The starting design is a 64-residue minibinder that lays its second and third helices against the C-terminal domain of KaiA, a circadian clock protein from Thermosynechococcus vestitus.

Target: DTAFFFRRMSPADKRKLLDELRSIYRTIVLEYFNTDAKVNERIDEFVSKAFFADISVSQVLEIHVELMDTFSKQLKLEGRSEDILLDYRLTLIDVIAHLCEMYRRSIPR

Starting binder: MKIKTKEEALAYIEEKIDEYREEFPDFNDEARKALVKEIKEVAGDDPTVYNLIVEGFEFGFSPR

Folding the sequences together gives this model.
Amino acid sequence: DTAFFFRRMSPADKRKLLDELRSIYRTIVLEYFNTDAKVNERIDEFVSKAFFADISVSQVLEIHVELMDTFSKQLKLEGRSEDILLDYRLTLIDVIAHLCEMYRRSIPR
Amino acid sequence: MKIKTKEEALAYIEEKIDEYREEFPDFNDEARKALVKEIKEVAGDDPTVYNLIVEGFEFGFSPR
Repeated sequence: DTAFFFRRMSPADKRKLLDELRSIYRTIVLEYFNTDAKVNERIDEFVSKAFFADISVSQVLEIHVELMDTFSKQLKLEGRSEDILLDYRLTLIDVIAHLCEMYRRSIPR
Repeated sequence: MKIKTKEEALAYIEEKIDEYREEFPDFNDEARKALVKEIKEVAGDDPTVYNLIVEGFEFGFSPR
């Protein structure tokens, strides 16, 4: 059923879904390298929402870039190194690999 | 191996998924973490390689 696909949503519904995804993604990024966090559960939550809405890899990349831009500006204001942002590219790859595996499994035989 | 195009990135991704699928048939969290670690080793600090990997995933697996 394509009724829930992102590309077919109203502008208001698109914004609401994107805000939800942005919130979860921020948590994933902040927890990814934390040894005590259950980040895979957050990744599962993000990927499930994205998959059922047919969110593209490009859309996930846009969410990531927006967050990195926000972090970059804050780090510059604080005079701190931006090296951590390079590490978050691993977080992005993890999330998109998971999402793409869901899409691969969904292809009819 | 030097990844210079999205086609080469996709080929690399497919090769590694096939390798990990033999060890982890469901391509579980363990396999995915191993793939992420290997991508870090291949790409190092080169943002172009990371971008090509993302493009490879988009090209091969993303919905139309």

Every structure and binding outcome here comes from computation, not measurement.

On binder helix 2, Arg32 and Lys33 form salt bridges with target Asp94, while Val36 rests against target Leu90 and Ile93. Helix 3 lays Tyr50, Phe57 and Phe61 along the target from Arg89 to Arg104, and its Glu58 hydrogen-bonds to target Val57 and Ser58. Each mutant is built on the best design so far, the incumbent, and compared with it.

## Y50W+F57L

What happens when one aromatic residue on helix 3 grows and another becomes leucine?

Y50W+F57L is predicted to destabilize the complex severely, so the starting design stays. Binder Tyr50 lies against target Arg89 and Leu90, and binder Phe57 against target Ile96, Ala97 and Cys100. The mutant cannot be placed reliably, which leaves its contacts unknown, and neither swap can be blamed alone.

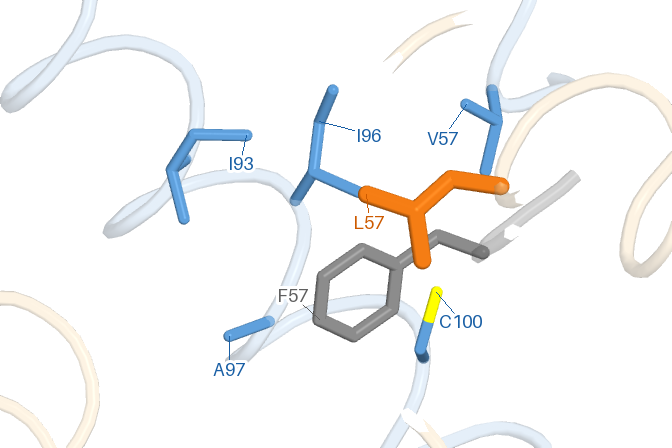
F57L is shown with the old side chain gray, the new one orange, and target Val57, Ile93, Ile96, Ala97 and Cys100 blue. Only one of the repeated predictions is pictured each time, with dashes for its possible hydrogen bonds; the text counts only contacts that most of the models share.

## K33R

Does it matter which positive side chain sits at position 33 on helix 2?

K33R is predicted to leave binding about the same and is not kept. Arginine preserves lysine's links to target Asn40 and Asp94, adding packing and a hydrogen bond with target Tyr32. Binder Arg32, however, loses hydrogen bonds to target Asn40 and His98, which may cancel the gain.

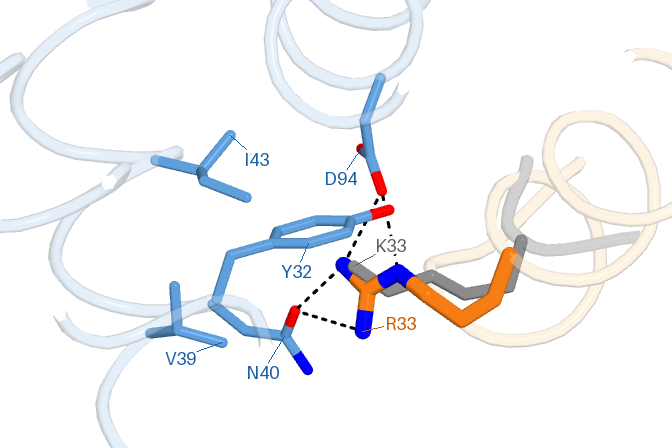
K33R appears with target Tyr32, Asn40 and Asp94.

## K33R+I39V

What if that arginine comes with a smaller side chain farther along helix 2?

K33R+I39V is predicted to bind slightly better and becomes the incumbent. Binder Arg33 again reaches target Tyr32, Asn40 and Asp94, and binder Val39 settles against target Ile93, which isoleucine only grazed. Since K33R alone is neutral, valine probably tips the balance. The reason is unclear, because isoleucine also gains this contact in the K33R mutant.

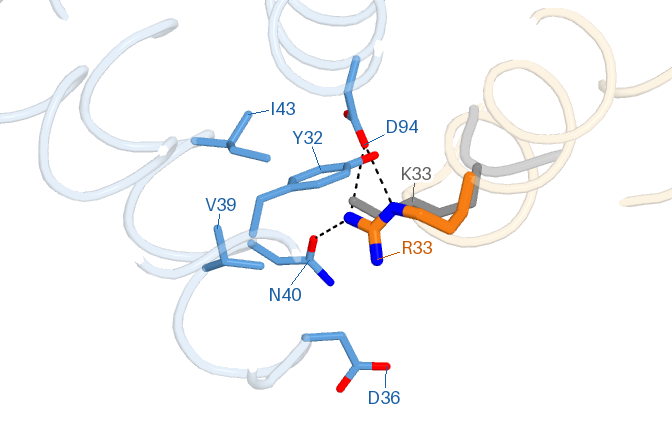
The K33R swap of this pair is drawn with target Tyr32, Asp36, Asn40 and Asp94.

## I17T+F61M

How does threonine on helix 1 combine with methionine on helix 3?

I17T+F61M is expected to hurt slightly, and both swaps are dropped. Binder Thr17 offers a hydroxyl that hydrogen-bonds to target Arg104, which isoleucine hardly reached. Binder Met61 keeps phenylalanine's contact with target Cys100 but exchanges target Arg104 for Tyr103. Hydrogen bonds to the backbone of target Val57 also disappear, perhaps outweighing the new one.

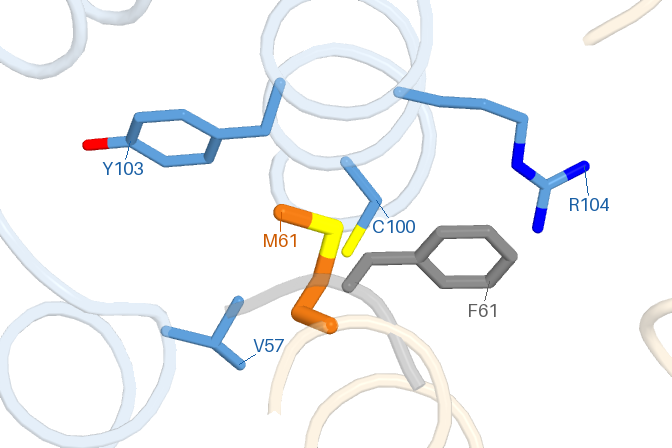
F61M is shown among target Val57, Cys100, Tyr103 and Arg104.

## S62N

How does asparagine compare with serine in the loop after helix 3?

S62N is predicted to bind worse and is set aside. Binder Ser62 sits against target Val57 and hydrogen-bonds to its backbone, whereas asparagine merely brushes target Tyr103 and Ile107. Binder Glu58 loses its bonds to the target backbone too, suggesting that the smaller serine lets this region sit close.

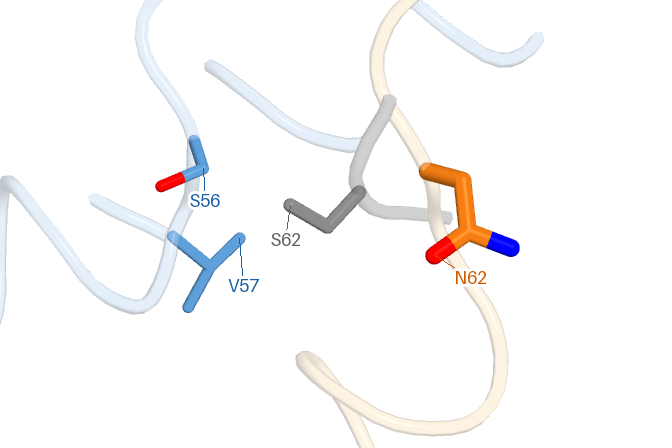
S62N appears beside target Ser56 and Val57.

## P47D

What does a negative charge do at the start of helix 3?

P47D is predicted to destabilize the complex, so proline stays. Binder Pro47 scarcely meets target Arg89, while aspartate forms a salt bridge with it. That gain does not explain the outcome. Possibly proline's rigid ring sets up the helix in a way that an added ion pair cannot replace.

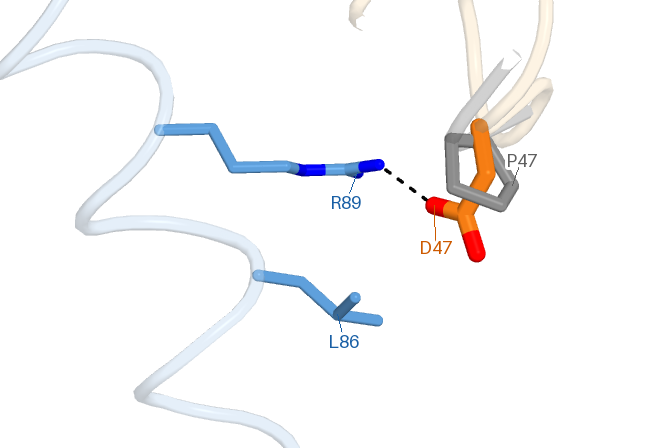
P47D is drawn with target Leu86 and Arg89.

## Y50W

How does tryptophan at position 50 fare when helix 3 keeps its Phe57?

Y50W is expected to hurt, and the incumbent stands. The larger ring retains tyrosine's contacts with target Arg89 and Leu90 and adds Ile93. However, binder Ile53 loses target Ile93, and binder Glu58 loses its bonds to the target backbone. The extra bulk may shift how the helix sits.

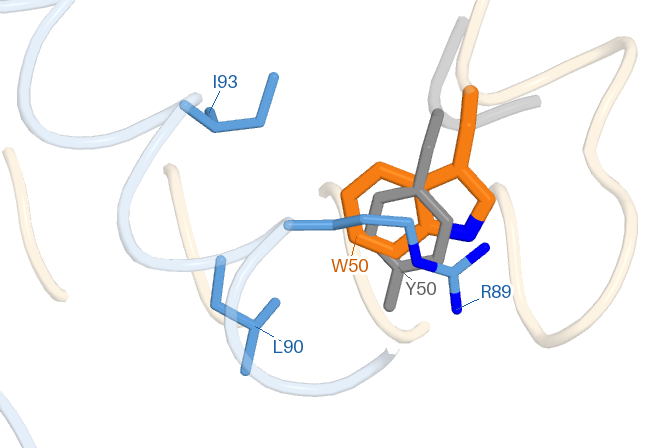
Y50W is shown against target Arg89, Leu90 and Ile93.

## E58D

What comes of shortening the acidic side chain at position 58 on helix 3?

E58D is predicted to stabilize the complex slightly and is carried forward. Aspartate still touches target Val57 and hydrogen-bonds to target Ser58, though it gives up glutamate's bonds to their backbone. Binder Val36, Val54 and Phe57 gain contacts with target Ile93, Leu61 and Val57, respectively. A shorter side chain may let these nonpolar surfaces draw together.

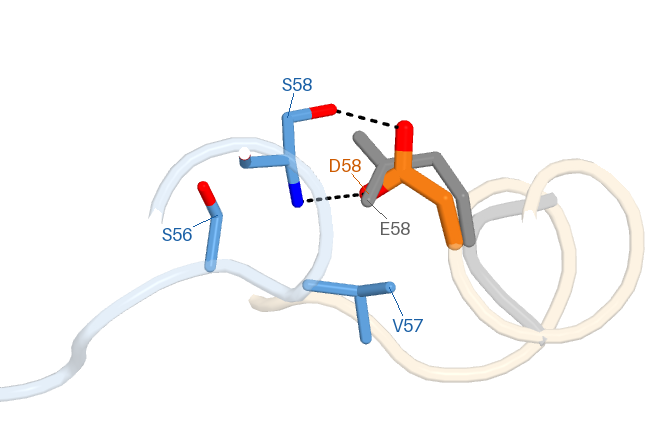
E58D appears with target Ser56, Val57 and Ser58.

## F61M

What does methionine do as a single swap at the end of helix 3?

F61M is predicted to bind far worse and is discarded. Both side chains touch target Cys100 and Arg104, so the local contacts do not explain the drop. Elsewhere, binder Asp18 and Arg21 lose salt bridges to target Arg104 and Glu101, respectively. A rigid ring may support this region better than flexible methionine, although the earlier double mutant, on a different incumbent, suffers much less.

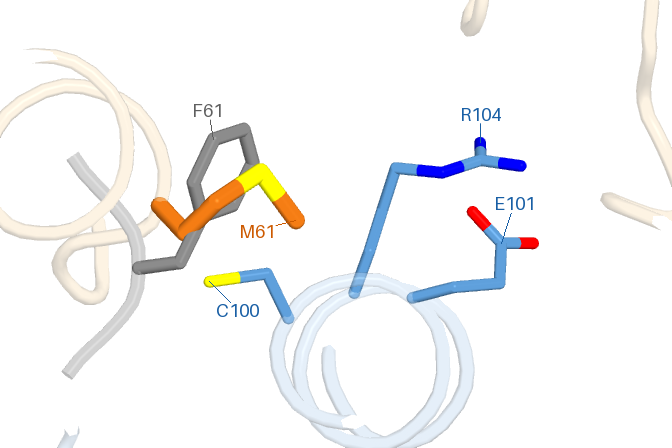
F61M is drawn with target Cys100, Glu101 and Arg104.

## D46Q

What follows from removing a negative charge in the loop before helix 3?

D46Q is expected to hurt, so aspartate remains. Either residue only skims target Arg89, and the contacts say little beyond binder Val54 parting from target Leu61. Aspartate often caps the start of a helix, a role that glutamine would probably fill less well.

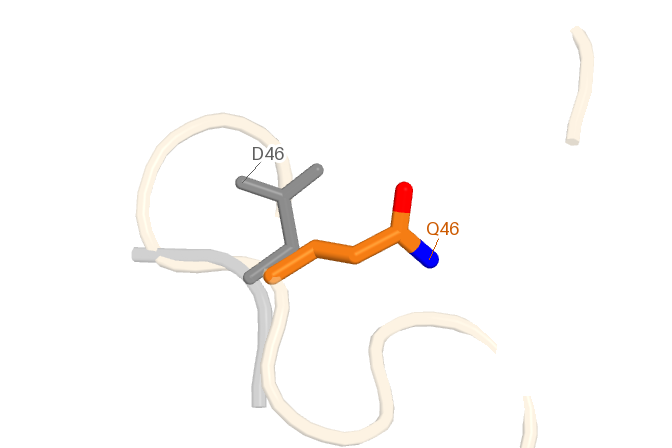
D46Q is shown with no target residue near enough to draw.

## P47W

How does a large aromatic residue fare at the start of helix 3?

P47W is predicted to destabilize the complex and is not adopted. Tryptophan lies against target Leu86 and Arg89, where proline makes almost no contact, and binder Asn51 gains a hydrogen bond to target Arg89. As with P47D, added contacts bring no reward, which suggests that proline matters for the binder's own shape.

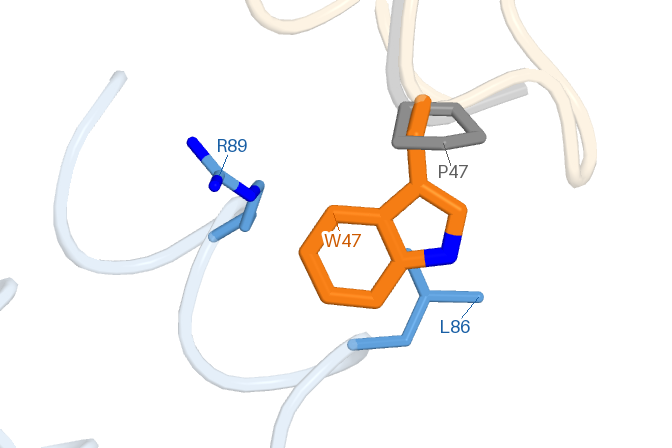
P47W appears beside target Leu86 and Arg89.

## K40E

What is the effect of reversing the charge at position 40 on helix 2?

K40E is expected to make little difference, and the incumbent keeps lysine. Both side chains lean on target Leu90, probably through their hydrocarbon stems, which would make the charge at the tip unimportant.

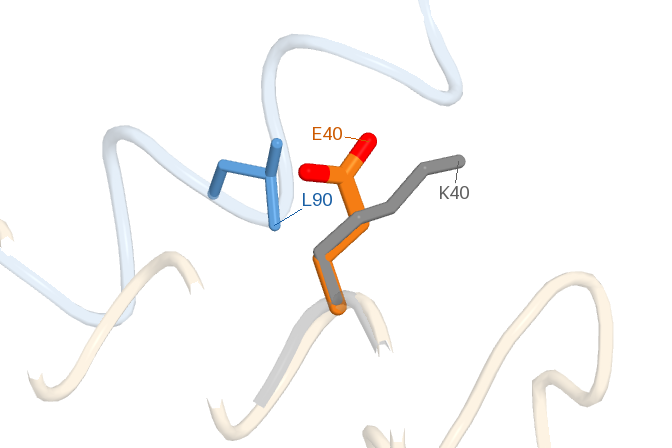
K40E is drawn next to target Leu90.

## P25G

What happens when glycine replaces proline in the loop between helices 1 and 2?

P25G is predicted to bind better and joins the incumbent. Neither residue has a lasting contact with KaiA, so the effect is presumably indirect. Nearby binder Phe27 gains target Ala97, while binder Asp18 loses its salt bridge to target Arg104. Glycine's backbone freedom may let the loop seat its aromatic ring more snugly.

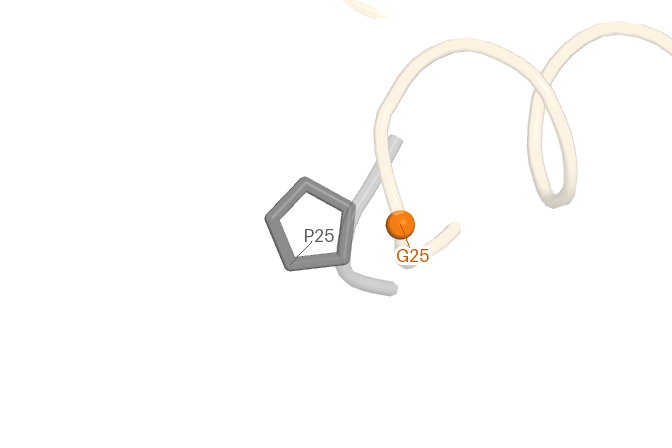
P25G is shown with no target residue within drawing range.

## R33T

How does a short polar residue compare with arginine on helix 2?

R33T is predicted to destabilize the complex, so arginine is retained. Threonine keeps none of its contacts with target Tyr32, Asn40 and Asp94, and binder Asp29 also lets go of target Asn40. Since lysine and arginine perform alike here, reach and positive charge seem to be what count.

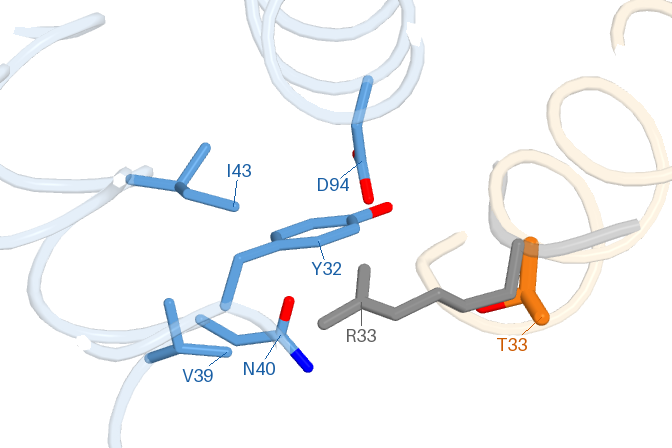
R33T appears with target Tyr32, Asn40 and Asp94.

## D58Q

What if position 58 on helix 3 becomes longer and neutral?

D58Q is expected to hurt and is left out. Glutamine keeps aspartate's contacts with target Val57 and Ser58, but binder Val36 loses target Ile93 and binder Tyr50 trades target Leu90 for Ile93. Glutamate also trails aspartate, so short length seems useful, and charge may contribute as well.

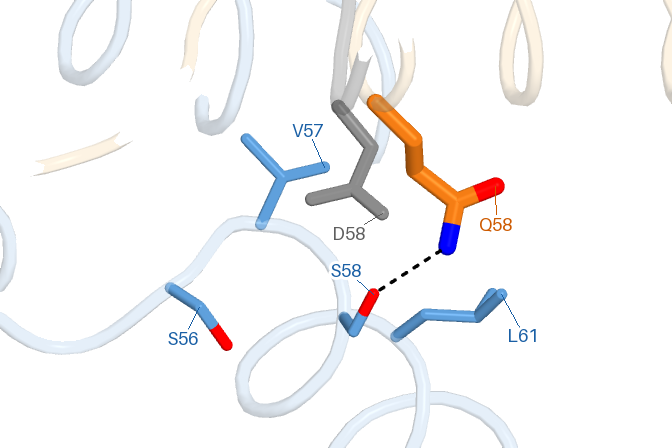
D58Q is drawn with target Ser56, Val57, Ser58 and Leu61.

## F27R

What does arginine do in place of phenylalanine in the loop before helix 2?

F27R is predicted to bind worse, leaving the incumbent unchanged. Binder Phe27 rests on target Ala97 and Glu101. Arginine could in principle pair with that glutamate, yet it finds no stable partner on KaiA. This spot appears to reward a flat nonpolar surface more than an opposite charge.

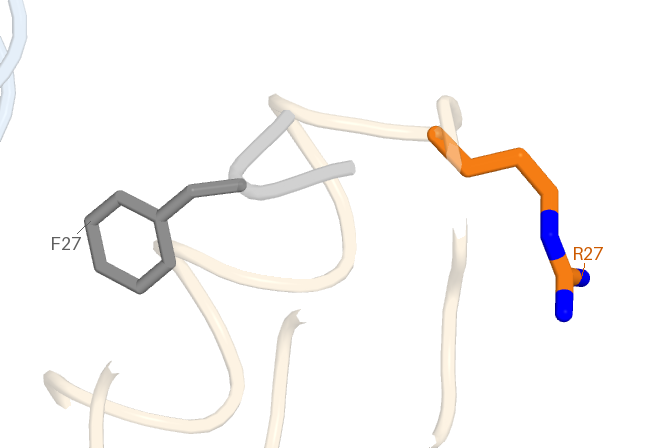
F27R is shown with the old binder laid onto the new pose and no target residue close enough to draw.

## The final design

The best design carries K33R+I39V+E58D+P25G and is predicted to bind far better than the start, with a confidently modelled interface.

Final binder: MKIKTKEEALAYIEEKIDEYREEFGDFNDEARRALVKEVKEVAGDDPTVYNLIVEGFDFGFSPR

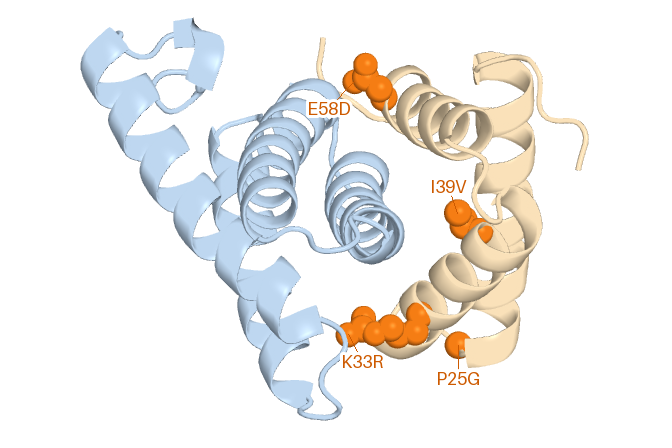
The whole final complex shows the target in pale blue, the binder in pale orange, and side chains that differ from the start as orange spheres.

The predictions favor a binder that covers the target helix from Leu90 to Cys100 with nonpolar side chains. Binder Phe27, Tyr50, Phe57 and Phe61 supply the rings, though Phe57 is never changed alone, and valines at 36, 39 and 54 fill in around them. Beside this strip, long positive residues at binder positions 32 and 33 pair with target Asp94. Near target Val57 and Ser58, short polar residues are preferred: aspartate at binder position 58 and serine at 62.

The predictions also favor binder Gly25, Asp46 and Pro47, probably for their effects on the backbone, and accept either lysine or glutamate at 40. They argue against giving up the ring at 27 or 61, enlarging 50, putting a short neutral residue at 33, lengthening 58 or 62, or trading Pro47 for extra contacts.